The binder covered a largely helical surface of a GST C-terminal domain-containing protein from Oscillatoriales. This surface was a strip of aromatic and aliphatic side chains, bordered by arginines, aspartates and the target's N-terminus.

Target sequence: MISFYQRLQKIKEKPGLYIGYPSVSDLFIFLCGYRRACQDMGLTLSDEELQFHEFQPWLQKRFRLSTSASWAKIILLYSSDENHAFQMFFELLEEFLKSRSQIDKIGEKLEEKQIVQTSFS

Starting minibinder, 73 residues: QKLSEEEYFERRMFLYFYFYYLFLKNGLNPPAYEIFKFAYFIFKKKGNYSIKFLFSLSIEELDKFFEEFLKLQ

A model of the two together, with the target as the first chain:
């Protein structure tokens, strides 16, 4: 089975094969169906799916929102239509993934700085 | 046409994803047996009980079958 982010990339490239039209609302519902099907088959959450669960709270913080609305509704609110929101989702996803990598790099730098300080003591 | 085990698995998974998507998109929250009832509806209507037949259907064809399925429920 292809990975979660590989599947998202396939949908981004050819949405007509999976949801008929590039729509953020349909993408959200398709991913709900994806999770339901995986649950029905007894498949556990992958590391990528666990990471993606952090996208919702990250997005709420990015837009300074305390709403119960899904990330699809949030993105649609800031977009002109479903198609633009679909494209914006993938732009925001890339930003989210970069922020996760940035946090990892900061943690590595702090550990390195702590090791250097110990050496000088 | 021979499908590898991986290709066969991915096509089965897609049908699961898309069937759940169809129910959810229409405001339904189906138990798993409803997914199989829809598959059976297609099989009965076409007289073809092969999973390989389901793989041959486009999402447009599946959408049309689902609309018909809902009208009979």
């Amino acid at each position: 089975m292809i990975s979660f982010y590989q599947r998202l990339q396939k949908i981004k490239e050819k949405p007509g094969l999976y949801i008929g039209y590039p729509s953020v609302s349909d993408l959200f519902i398709f991913l709900c169906g994806y999770r339901r099907a995986c649950q029905d088959m007894g498949l556990t959450l992958s590391d990528e799916e666990l990471q993606f669960h952090e996208f919702q709270p990250w997005l709420q913080k990015r837009f300074r929102l305390s709403t119960s609305a899904s990330w699809a509704k949030i993105i649609l609110l800031y977009s002109s239509d479903e198609n633009h929101a679909f494209q914006m989702f993938f732009e925001l996803l890339e930003e989210f993934l970069k922020s996760r990598s940035q946090i990892d790099k900061i943690g590595e730098k702090l550990e390195e700085k702590q090791i250097v300080q110990t050496s000088f003591s | 046409q021979k499908l590898s085990e991986e290709e066969y698995f991915e096509r089965r998974m897609f049908l699961y994803f898309y069937f759940y998507y169809l129910f959810l998109k229409n405001g339904l929250n189906p138990p798993a047996y409803e997914i199989f009832k829809f598959a059976y509806f297609i099989f009965k209507k076409k007289g073809n009980y092969s999973i390989k037949f389901l793989f041959s259907l486009s999402i447009e064809e599946l959408d049309k079958f689902f609309e018909e399925f809902l009208k009979l429920q």

The binder's first helix lay along the strip, with its Phe17 against target Arg7, Phe30, Tyr34 and Ala37, and the following loop reached target Arg36. All structures and binding outcomes described here were computed, not measured. Each variant was made from and compared with the reference, the best design up to that point.

## Variant 1

M13L changed a methionine lying against target Met1 and Met41, and Y18M a tyrosine that grazed target Tyr18 and Phe30. Predicted binding was much weaker. Binder Leu13 kept both partners and added target Leu43, while Met18 rested on target Phe30. These added contacts did not explain the loss.

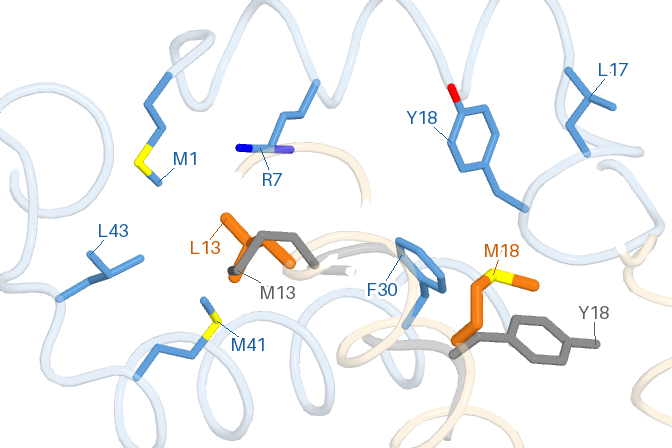
M13L and Y18M, with old side chains gray, new ones orange, and target residues including Met1, Phe30 and Met41 blue. The close-ups each come from a single predicted structure, whose polar contacts are dashed; the text follows the consensus of the predictions, so the two can differ.

## Variant 2

Y8Q, at a position without lasting target contact, was combined with the same M13L and Y18M edits. Computed binding went down sharply. The binder could not be placed reliably, so the glutamine evidently did not rescue the pair.

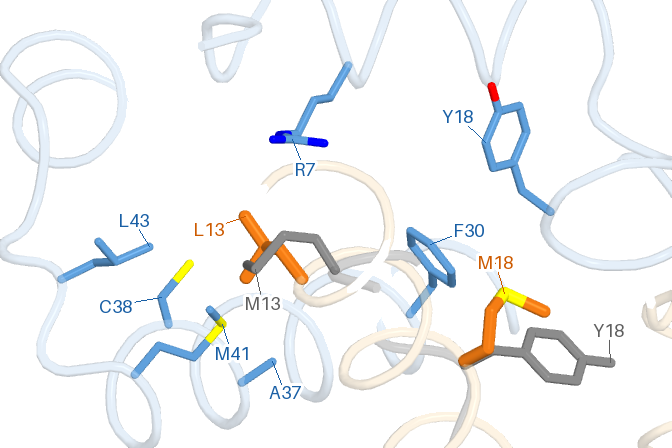
M13L and Y18M with target residues including Tyr18, Phe30 and Met41.

## Variant 3

L15V and S58E altered a first-helix leucine and a loop serine, neither in steady contact with the target. Predicted binding was improved, and this variant became the reference. Both new residues stayed off the interface, but binder Phe17 gained target Cys38. An indirect adjustment in how the helix sat may have contributed.

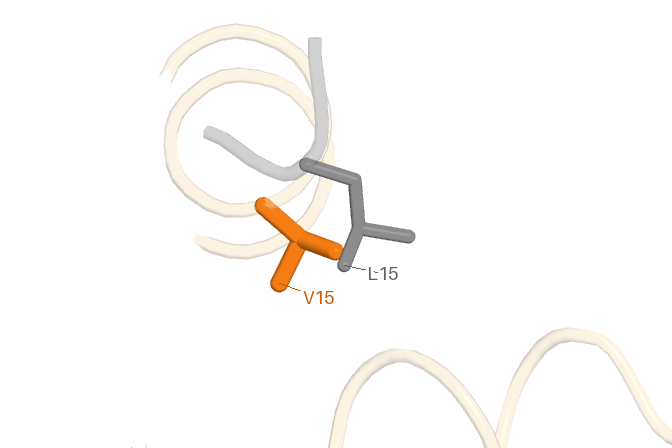
L15V, with no target residue near enough to draw.

## Variant 4

In the binder's loop, N29E replaced an asparagine hydrogen-bonded to target Arg36, and P31K a proline that brushed the same arginine. The variant was expected to be a far weaker binder, and no dependable placement emerged. Losing the proline's rigidity or putting a positive charge near the arginine could have been responsible.

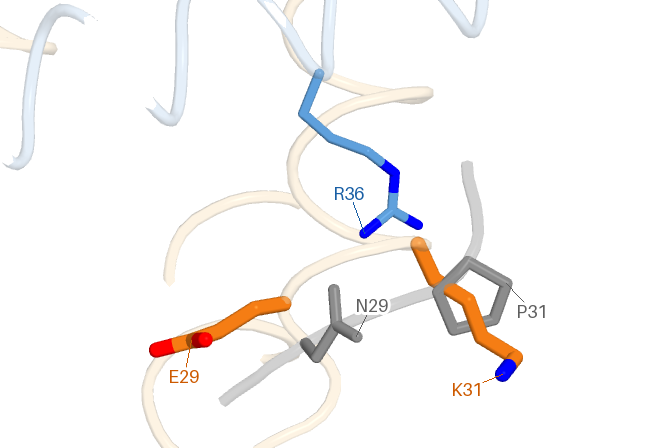
N29E and P31K near target Arg36, superimposed on the reference pose.

## Variant 5

E10L removed a glutamate that formed a salt bridge with target Arg7 and hydrogen bonds to the backbone of target Met1 and Ile2. I59Y changed a fourth-helix residue touching target Leu17. Predicted binding was greatly reduced, leaving the binder's position uncertain. Leucine cannot make the glutamate's polar bonds, a plausible cause, although the bulkier tyrosine may also have mattered.

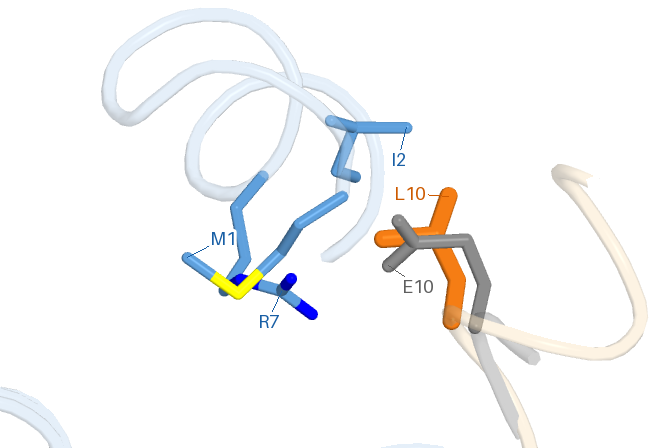
E10L near target Met1, Ile2 and Arg7, superimposed on the reference pose.

## Variant 6

F9R, Y16F and I59V changed residues that touched, respectively, target Met1, target Ala37 and Met41, and target Leu17. Computed binding fell steeply. Binder Arg9 made no steady contact, Phe16 kept its partners, and Val59 shifted to target Tyr18 and Gly20. Loss of the nonpolar cover over target Met1 was one possible reason.

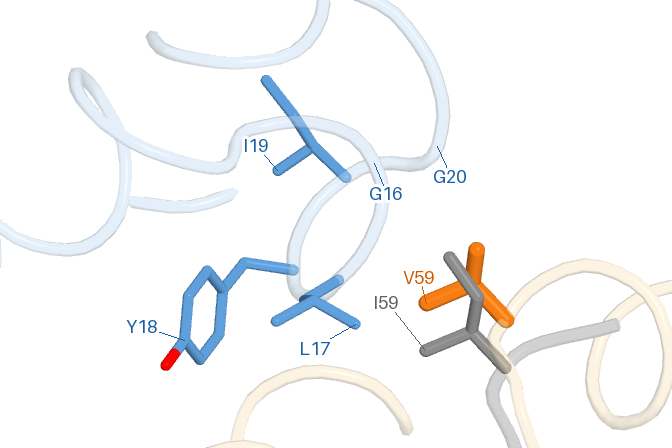
I59V beside target residues Gly16 through Gly20.

## Variant 7

Y18W enlarged the binder residue skimming target Tyr18 and Phe30. Y20L replaced a tyrosine that lay over target Gly33, Arg36 and Ala37 and hydrogen-bonded to target Asp40. Predicted binding was far weaker, with no trustworthy pose. A flat ring probably suited the shallow surface at the glycine and alanine, and leucine lacks a hydroxyl for the aspartate, but the edits were not separated.

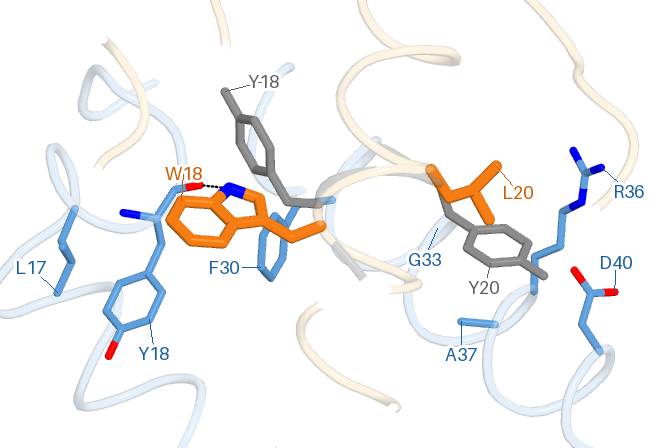
Y18W and Y20L with target residues including Phe30, Gly33, Arg36 and Asp40.

## Variant 8

E10Y replaced the glutamate bonded to the target's N-terminal backbone and Arg7, while I59L reshaped the side chain on target Leu17. A large drop in computed binding followed, and the new contacts were unresolved. Since I59L was conservative, the missing carboxylate seemed the likelier cause.

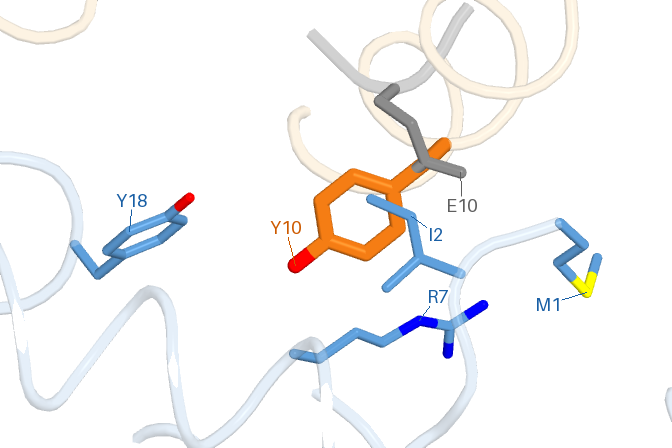
E10Y with target Met1, Ile2, Arg7 and Tyr18.

## Variant 9

F14Y, Y16W and L24Y enlarged residues resting, respectively, on target Tyr18 and Phe30, target Ala37 and Met41, and target Cys32. Predicted binding was reduced. Binder Tyr14 hydrogen-bonded to the backbone of target Leu17 but left Phe30, Trp16 only grazed its partners, and Tyr24 added target Arg36. The new contacts apparently did not repay the poorer hydrophobic fit.

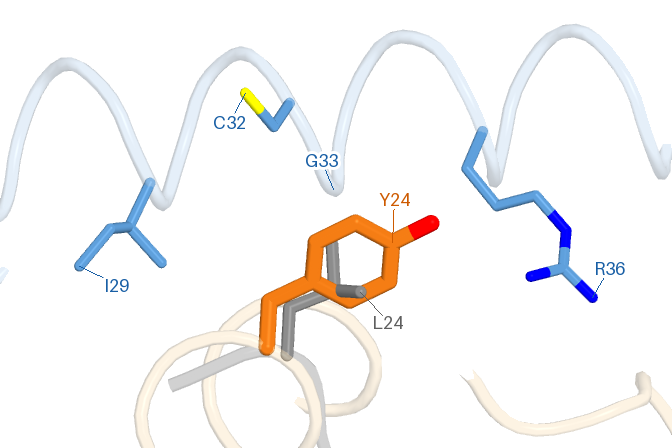
L24Y with target Ile29, Cys32, Gly33 and Arg36.

## Variant 10

N29H and P30H changed loop residues that both hydrogen-bonded to target Arg36, the proline through its backbone. The result was expected to be a much weaker binder, and it had no well-defined pose. Histidine retains a backbone carbonyl, but the proline's ring may have been needed to orient that group.

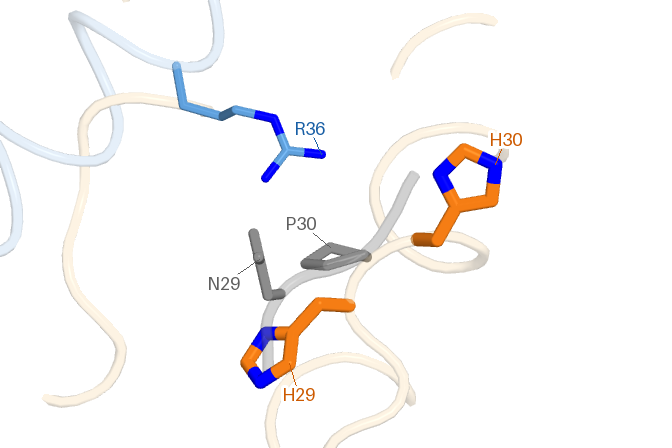
N29H and P30H near target Arg36, superimposed on the reference pose.

## Variant 11

F9W enlarged the ring on target Met1, and E10D shortened the glutamate linking the target's N-terminus and Arg7. F17Y added a hydroxyl to the ring seated against target Phe30, Tyr34 and Cys38. Computed binding went down markedly. Binder Trp9 lost target Met1, Asp10 kept only the salt bridge, and Tyr17 lost target Cys38. The aspartate's contacts suggested that reach mattered as well as charge, though any of the edits could have contributed.

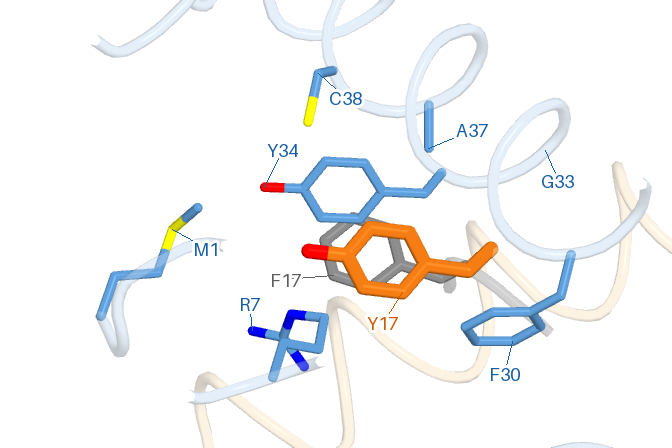
F17Y among target residues including Arg7, Phe30, Tyr34 and Cys38.

## Variant 12

N29Y replaced the asparagine bonded to target Arg36, while Y49K and F53E put charges at a loop and a third-helix position without steady target contact. Predicted binding was stronger, and all three edits joined the reference. Binder Tyr29 only brushed the arginine, Lys49 and Glu53 stayed off the interface, and Phe17 gained target Met41. The asparagine's hydrogen bond was therefore dispensable in this setting. The charges may have suited the binder's own surface, but the contacts did not clearly explain the gain.

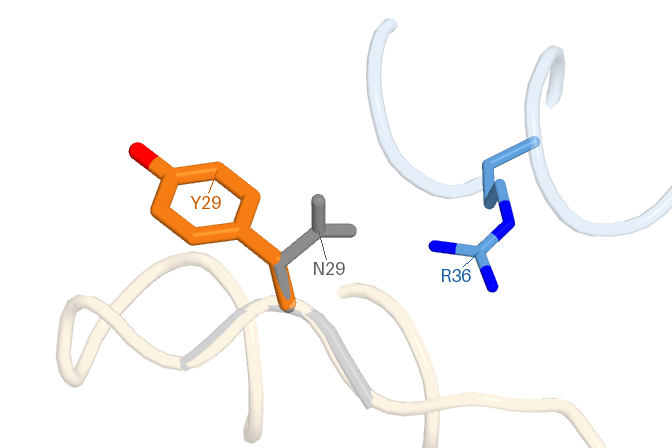
N29Y beside target Arg36.

## Variant 13

Y18M changed the tyrosine lightly touching target Tyr18 and Phe30, and I42V trimmed a second-helix residue outside the interface. Predicted binding was substantially reduced. Binder Met18 settled on target Tyr18, and binder Phe14 gained target Arg7, Lys10 and Ile11. Meanwhile, binder Phe17 lost target Met1 and binder Lys25 lost its salt bridge to target Asp26, suggesting an unfavorable shift of the helix.

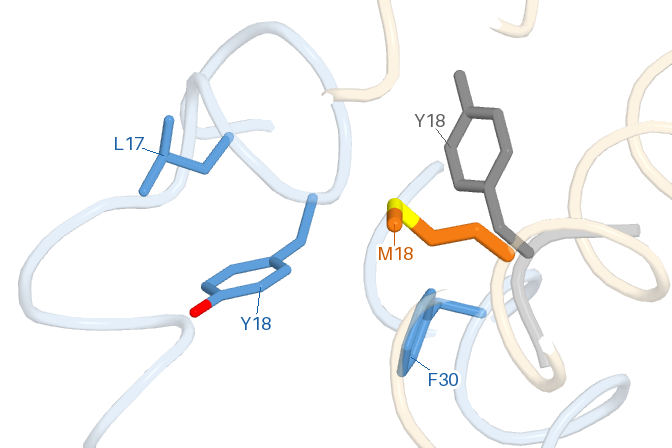
Y18M with target Leu17, Tyr18 and Phe30.

## Variant 14

F14M and Y18M replaced the rings that touched target Tyr18 and Phe30, firmly and lightly respectively. L28V altered a loop residue with no steady partner. Computed binding dropped a long way. Binder Met14 kept its partners and added target Arg7 and Lys10, Met18 lay on target Tyr18, and binder Glu58 and Ile59 made new contacts with target Leu17. Flexible methionines may have fitted less precisely than rigid rings despite touching more residues.

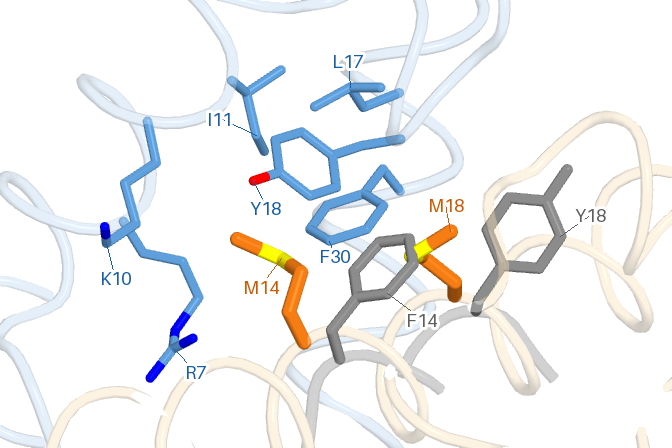
F14M and Y18M with target residues including Arg7, Lys10, Tyr18 and Phe30.

## Variant 15

M13L changed the residue between target Met1 and Met41, alongside F55Y and E67K outside the interface. Much weaker binding was predicted, without a reliable arrangement of the complex. Together with variants 1 and 2, this hinted that branched leucine fitted poorly here, although M13L was never tested alone.

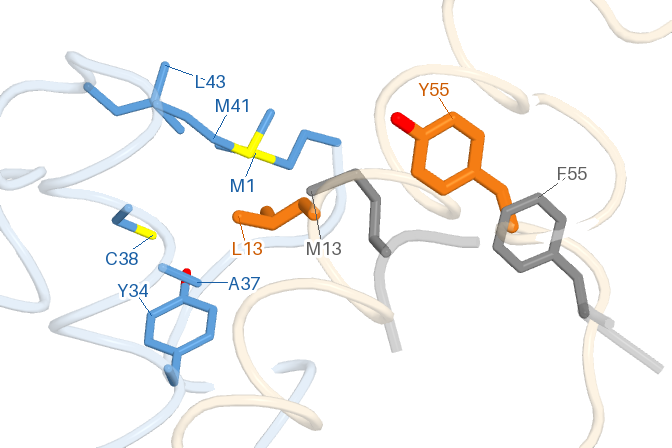
M13L and F55Y with target residues including Met1, Met41 and Leu43.

## Variant 16

E10Y replaced the glutamate at the target's N-terminus, F14L the ring on target Tyr18 and Phe30, and K25N the lysine paired with target Asp26. Predicted binding was severely reduced, and no clear pose was found. Removing salt bridges toward both ends of the helix, with an aromatic contact between them, probably left too little to position it.

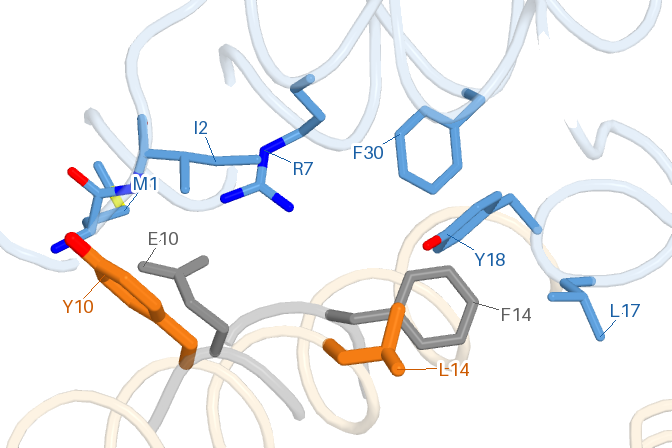
E10Y and F14L near target Met1, Arg7, Tyr18 and Phe30, superimposed on the reference pose.

## Variant 17

F14M exchanged the ring on target Tyr18 and Phe30, and Y40E changed a second-helix residue lacking steady contact. This variant was expected to bind far more weakly. Binder Met14 retained both partners and added target Arg7, while binder Tyr18 packed against target Tyr18. The contacts offered no explanation, though a preference for phenylalanine would fit every edit tried at position 14.

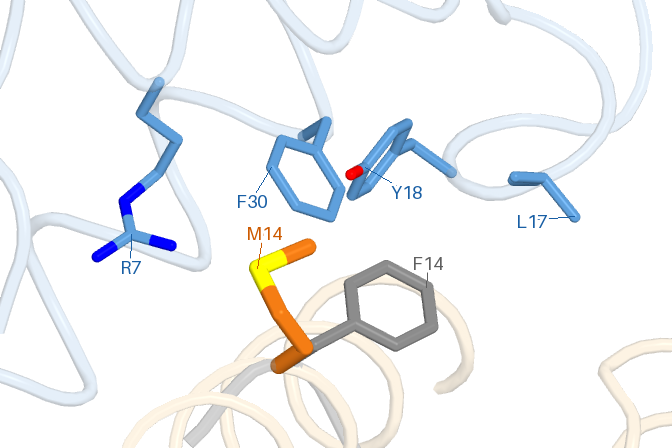
F14M with target Arg7, Leu17, Tyr18 and Phe30.

## Best design and target preferences

Variant 12 was the best design, carrying L15V, N29Y, Y49K, F53E and S58E. Its predicted binding was much stronger than that of the starting design, and its interface was modelled with confidence.

Final sequence: QKLSEEEYFERRMFVYFYFYYLFLKNGLYPPAYEIFKFAYFIFKKKGNKSIKELFSLEIEELDKFFEEFLKLQ

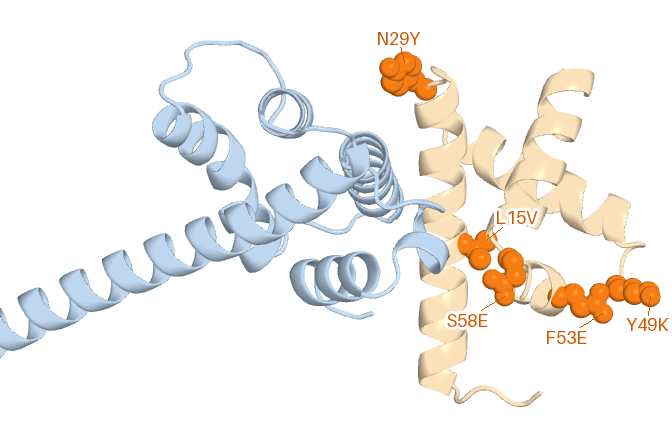
The final complex, with the target pale blue, the binder pale orange and side chains differing from the start as orange spheres.

The predictions favored an intact hydrophobic face on the binder's first helix, although edits always came in groups, so individual preferences remain inferences. At the center, binder Phe17 lay against target Phe30, Tyr34 and Cys38, flanked by binder Phe14 on target Tyr18 and Phe30. Binder Phe9, unbranched Met13 and Tyr16 covered target Met1 and Met41, while binder Tyr21 and Leu24 covered target Ile29 and Cys32.

Around that face, the predictions favored a glutamate at binder position 10, long enough to reach both target Arg7 and the N-terminal backbone. They also favored keeping binder Tyr20 for target Asp40, Lys25 for target Asp26, and Pro30 for the backbone bond to target Arg36. Combinations that removed these anchors, replaced the loop prolines or binder Tyr18, or resized the hydrophobic side chains reduced predicted binding, even when they added contacts. The computed gains came from edits at the rim of the interface or outside it.